The site on bacterial large ribosomal subunit protein uL30 posed a problem of mixed chemistry. A binder had to accommodate a loop in which acidic and basic side chains sit close to hydrophobic ones, along with a neighbouring surface of strand and helix. The binder here was a nanobody, numbered sequentially along its chain. All structures and binding effects below were predicted by computer, not measured in a laboratory.

Target: MNGHLVKEAKAPLYKVKHAKGDKPYQLSDKKIKVTLVKSTIGCLKVQQRTVEALGLKKIRSFKILNDNDAVRGMIFRVKHLVTVEELK

Starting nanobody: QVQLVESGGGLVQAGDSLRLSCAASGRTSEIEIMGWFRQAPGKERERVASITSDSGRTDYADSVKGRFTISRDNAKRTLYLQMNTLKPEDTAVYYCAASAGPLTQYWGQGTQVTVSS

Folding the sequences together gives this model.
Amino acid sequence: MNGHLVKEAKAPLYKVKHAKGDKPYQLSDKKIKVTLVKSTIGCLKVQQRTVEALGLKKIRSFKILNDNDAVRGMIFRVKHLVTVEELK
Amino acid sequence: QVQLVESGGGLVQAGDSLRLSCAASGRTSEIEIMGWFRQAPGKERERVASITSDSGRTDYADSVKGRFTISRDNAKRTLYLQMNTLKPEDTAVYYCAASAGPLTQYWGQGTQVTVSS
Repeated sequence: MNGHLVKEAKAPLYKVKHAKGDKPYQLSDKKIKVTLVKSTIGCLKVQQRTVEALGLKKIRSFKILNDNDAVRGMIFRVKHLVTVEELK
Repeated sequence: QVQLVESGGGLVQAGDSLRLSCAASGRTSEIEIMGWFRQAPGKERERVASITSDSGRTDYADSVKGRFTISRDNAKRTLYLQMNTLKPEDTAVYYCAASAGPLTQYWGQGTQVTVSS
């Protein structure tokens, strides 16, 4: 079979590890694309607020954000609702 | 919103010192951390140094520790990078950056530093 068809282009959500003593919003020169793929209906209020803070308003909308530890922490809190793609 | 303007770059010889400045204007009271990045020809941009707004914490890349010193003058809203014992490998465009929070980061246009042997 064609292995190319088994690999999707979208990156899966992954867990962000914080090193001890690190600041959550260190300066970054990298970007990350976050796409909302599931409804926030029925989610905890804090999860709904996190999606809104990321700037995601409707399913299939996306935002390109700074790839720092604070943003990855926000993404982790809603990892079941979004997909991510690391950019250069 | 914040505007950042770098200055102080130039051509120097190995072993020389150079001080970069980054003037910040606009809503600078919300800035929490500032720093310097650099990008050499054909290389990825890398973080050089950072400093918190209260100057309580500084961080340096291993390649510049002991040679570079980051500081700021809050009254003038200016960030400095003192670069001592410059080497040809320090040749790069140096960029000032500032963050007012996890989603808000600003960049300057960059200043060229060239270190000849």

Edits refer to the nanobody, and each mutant was made from and compared with the best design so far.

## Mutant 1: L103S

For the L103S mutant, predicted binding deteriorated. L103 in CDR3 had packed against the target's strand residue L65, and with serine the complex could not be modelled reliably. Serine probably offered too little hydrophobic surface.

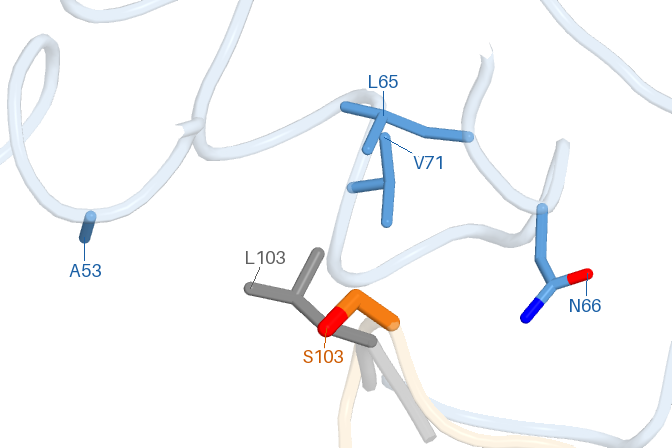
L103S laid onto the earlier pose near target L65 and V71, with the old side chain gray, the new one orange and target residues blue. These views use one predicted model apiece and draw its polar contacts as dashes; the description keeps to bonds found in a majority of the models.

## Mutant 2: Q105L

Bottom line on Q105L: poorer predicted binding. Q105 in CDR3 had rested against target L27 and N66 and hydrogen-bonded to the backbone of S28. Leucine's side chain cannot make that bond, which may be why no dependable pose emerged.

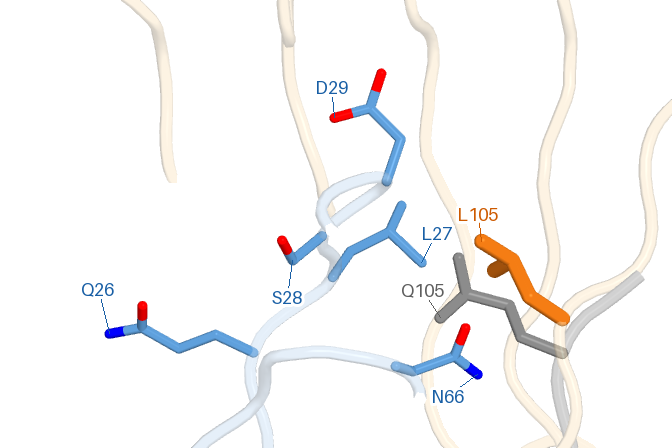
Q105L beside target L27, S28 and N66.

## Mutant 3: S99A

The S99A edit seemed to help greatly in the model. S99 in CDR3 had only grazed target Y25 and L27. Alanine packed against Y25, and the nanobody's G101 gained a backbone hydrogen bond to the same tyrosine. Dropping the hydroxyl probably let the loop settle against the ring. The edit was carried forward.

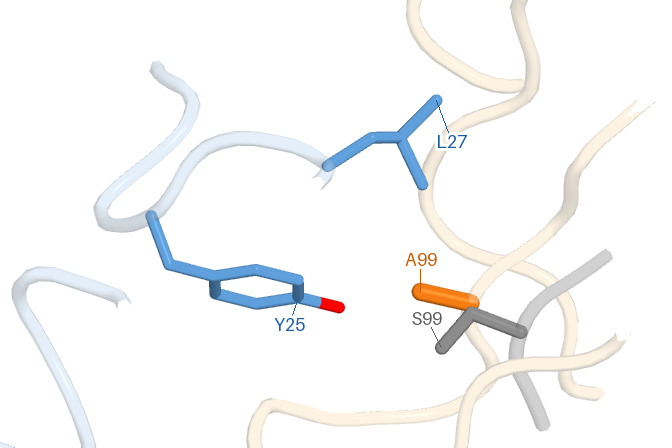
S99A beside target Y25 and L27.

## Mutant 4: E32W

Predicted binding under E32W was severely impaired. E32 in CDR1 had both touched and hydrogen-bonded to target Y25, whereas tryptophan lay against K23 and P24. CDR3 also lost the A97 contact with target L27 and the A99 and G101 contacts with Y25, suggesting that the glutamate helped seat the neighbouring loop.

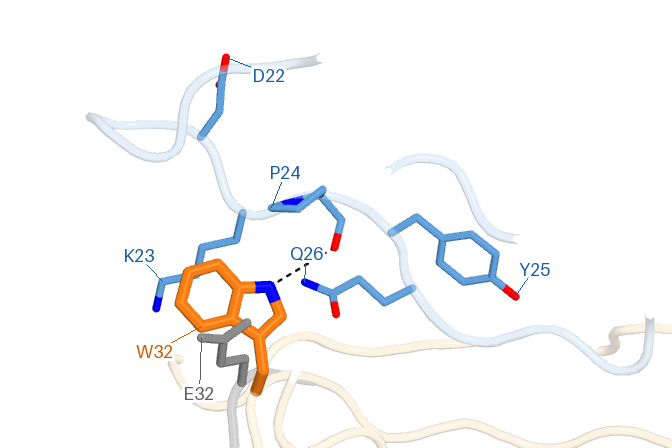
E32W near target K23, P24 and Y25.

## Mutant 5: L103Q

With L103Q, binding probably weakened, according to the prediction. Glutamine kept leucine's contact with target L65 and added packing on N66 and a hydrogen bond to its backbone. Those additions apparently did not repay the cost of placing a polar amide against a hydrophobic surface.

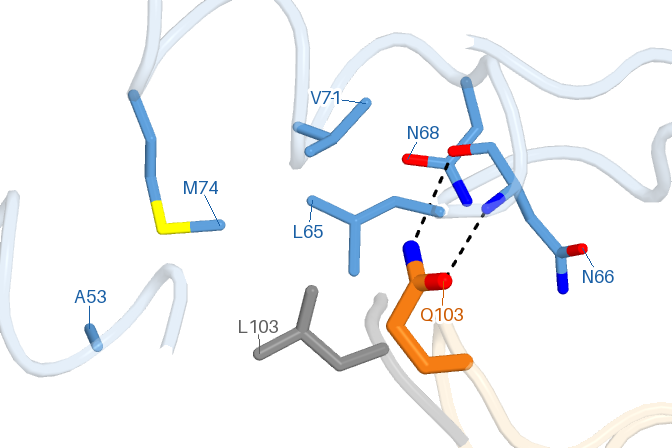
L103Q near target L65 and N66.

## Mutant 6: G101Y

The verdict on G101Y was much poorer predicted binding. G101 in CDR3 had hydrogen-bonded through its backbone to target Y25, and the mutant's placement was uncertain. Tyrosine may have crowded the site or disfavored a backbone shape open to glycine.

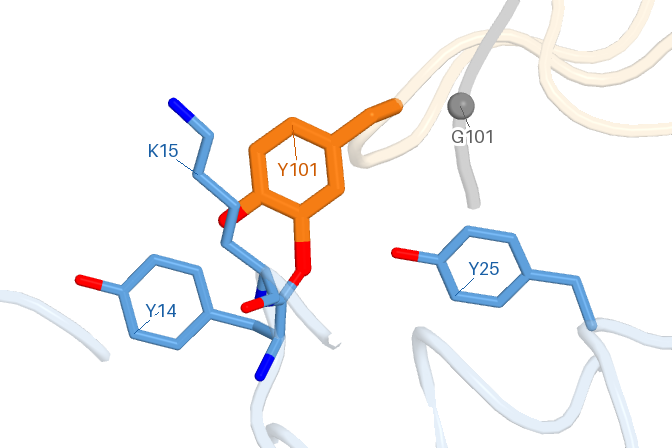
G101Y near target Y14, K15 and Y25.

## Mutant 7: T52N

T52N appeared to help predicted binding. At this CDR2 position, threonine had brushed target G21 and K23, and asparagine made similarly faint contact with D22 and K23. The clearer change was at the nanobody's R57, which had begun near the like-charged K23 and now formed a salt bridge with target D22. The benefit was therefore probably indirect, and N52 joined A99 in the best design so far.

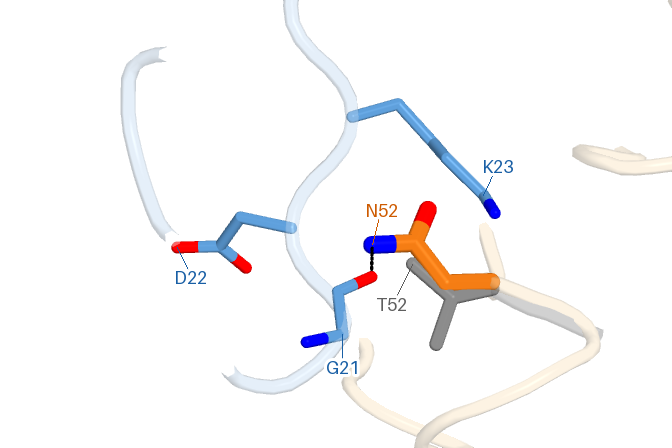
T52N near target G21, D22 and K23.

## Mutant 8: D54R

Modelled binding was impaired under D54R. D54 in CDR2 had formed a salt bridge with target K23. Arginine found no lasting partner, and the nanobody's I33 also lost its contact with K23. The charge reversal probably turned attraction to that lysine into repulsion.

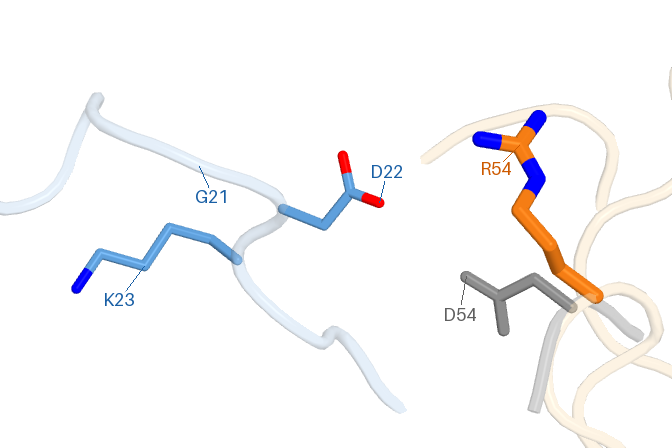
D54R near target D22 and K23.

## Mutant 9: A99V

For the A99V mutant, computed binding deteriorated sharply. Alanine had fitted against target Y25, but valine gave no trustworthy model of the complex. Taken with the serine result, this suggested a space suited to a side chain that is nonpolar but too tight for branching.

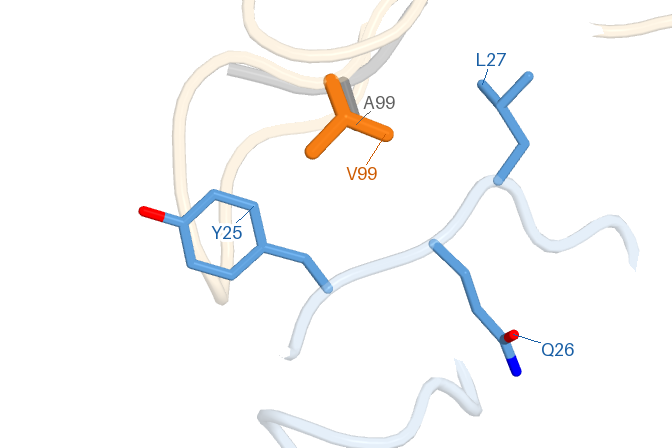
A99V beside target Y25 and L27.

## Mutant 10: E32K

Bottom line on E32K: far poorer predicted binding. Lysine touched target Y25 but lost glutamate's hydrogen bond to it and its packing on K23. The nanobody's Q105 picked up a contact with target N66, but I33 came away from K23, and A99 and G101 from Y25. As with tryptophan, removing the carboxylate seemed to loosen CDR3, and a positive charge near K23 may have added to the cost.

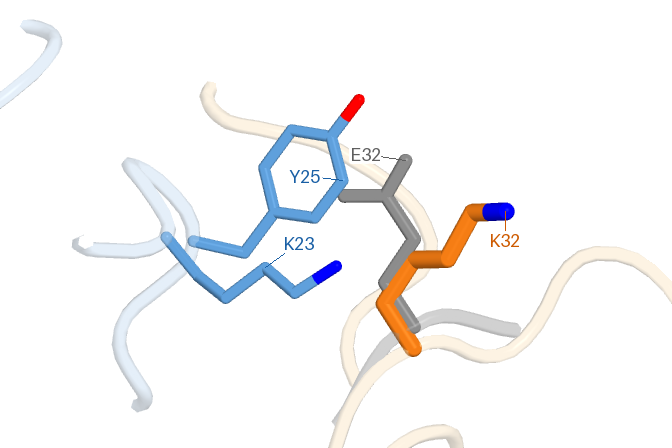
E32K beside target K23 and Y25.

## Mutant 11: L103F

The L103F edit seemed to help in the prediction. Leucine had packed only on target L65, while phenylalanine also reached the helix residues V71 and M74. The larger ring probably covered this hydrophobic patch more fully, without the polarity of serine or glutamine. F103 was kept alongside A99 and N52.

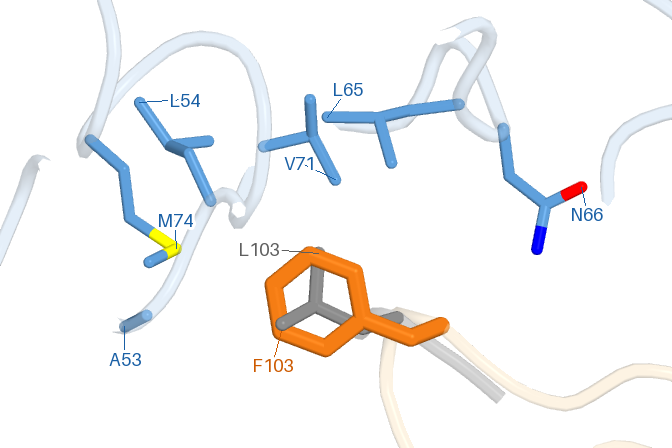
L103F among target L65, V71 and M74.

## Mutant 12: S55V

Predicted binding under S55V was badly impaired. S55 in CDR2 had only skimmed target D22, and valine held no stable contact. The nanobody's E32 and D54 both lost their interactions with target K23, so the damage may have come from a changed loop shape.

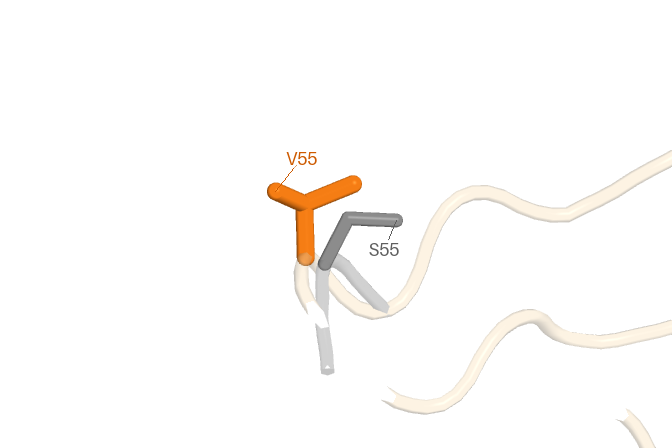
S55V with the old binder laid onto the new pose and no target residue close enough to be drawn.

## Mutant 13: G35M

For G35M, modelled binding fell steeply. G35 in CDR1 had been at the edge of contact with target L27, and with methionine the nanobody could not be placed with any certainty. The new side chain may have taken up room that L27 needed.

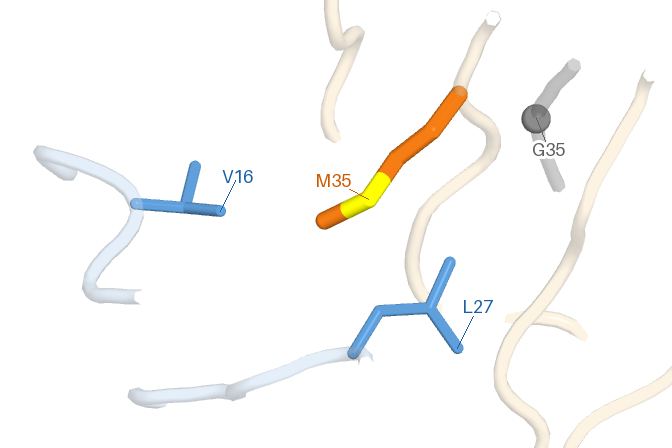
G35M near target V16 and L27.

## Mutant 14: F103Y

The result for F103Y was much poorer predicted binding. Phenylalanine had nestled against target L65, V71 and M74, whereas tyrosine yielded no reliable pose. Its added hydroxyl probably lacked either room or a polar partner in that patch.

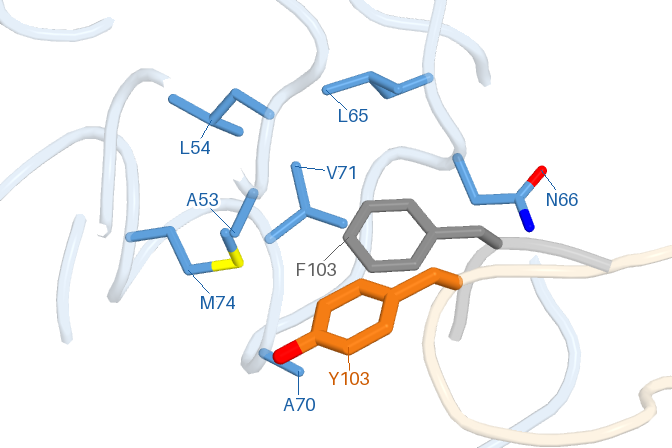
F103Y among target L65, V71 and M74.

## Mutant 15: S55Y

S55Y seemed to hurt predicted binding greatly. Tyrosine replaced serine's faint contact with target D22 with nothing persistent, and the nanobody shifted. Its M34 now met target L13, and its S53 and R72 met Y14. As with valine, E32 and D54 lost hold of target K23, suggesting that a bulkier residue here disturbed the fit around that lysine.

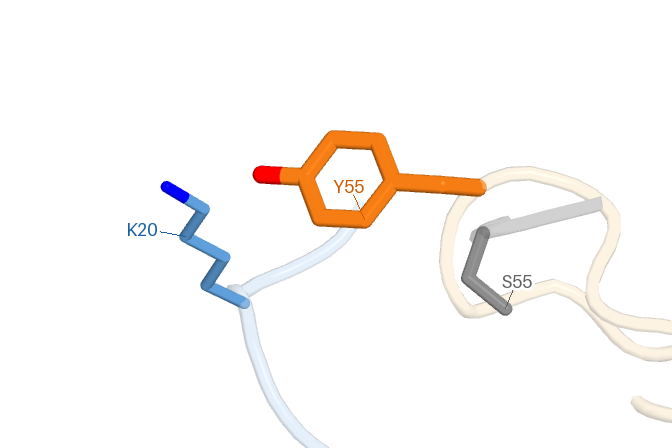
S55Y near target K20, with the old binder laid onto the new pose.

## Mutant 16: N52S

Computed binding under N52S was impaired. Asparagine had lightly touched target G21, D22 and K23, while serine kept no consistent contact. Asparagine thus outperformed both serine and threonine, though such faint contacts did not fully explain why.

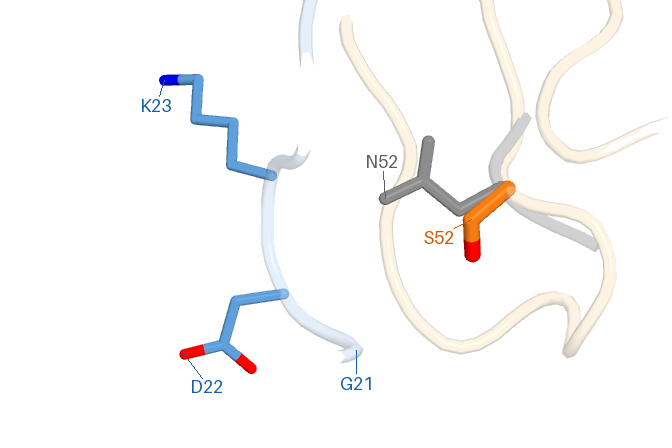
N52S near target G21, D22 and K23.

## What the predictions favored

The best design overall combined S99A, T52N and L103F. It had a confidently modelled interface and far better predicted binding than the starting nanobody.

Final nanobody: QVQLVESGGGLVQAGDSLRLSCAASGRTSEIEIMGWFRQAPGKERERVASINSDSGRTDYADSVKGRFTISRDNAKRTLYLQMNTLKPEDTAVYYCAAAAGPFTQYWGQGTQVTVSS

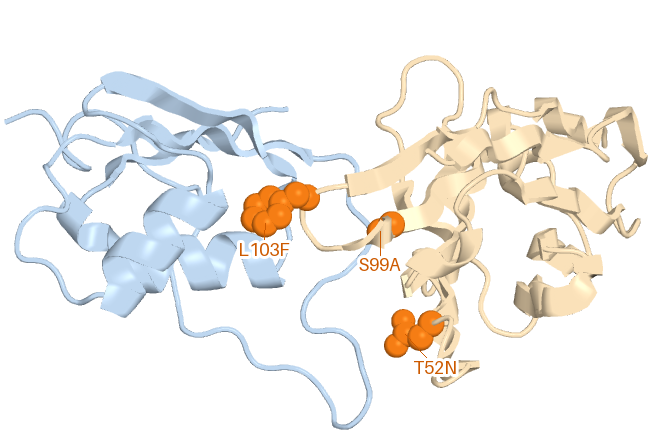
The whole final complex, with the target pale blue, the nanobody pale orange and the side chains that differ from the start as orange spheres.

The predictions favored a close fit around target Y25 and L27. On the nanobody, that meant a hydrogen-bonding glutamate at 32, a small nonpolar alanine at 99, glycine at 35 and 101, and glutamine at 105 to reach the target's S28 backbone. Against target L65, V71 and M74, position 103 did best with phenylalanine, a large, wholly nonpolar side chain.

At the charged end of the target loop, the models favored D54 opposite K23 and R57 opposite D22, with asparagine at 52 and serine at 55. The framework also contributed, though it was never varied: F37 lay along target L27 to D29, R45 and W107 packed on D29, and E44 paired with K30.

The predictions argued against added bulk at nanobody positions 35, 55, 99 and 101, polar groups at 103, positive charge at 32 or 54, and giving up the side-chain hydrogen bonds at 32 and 105.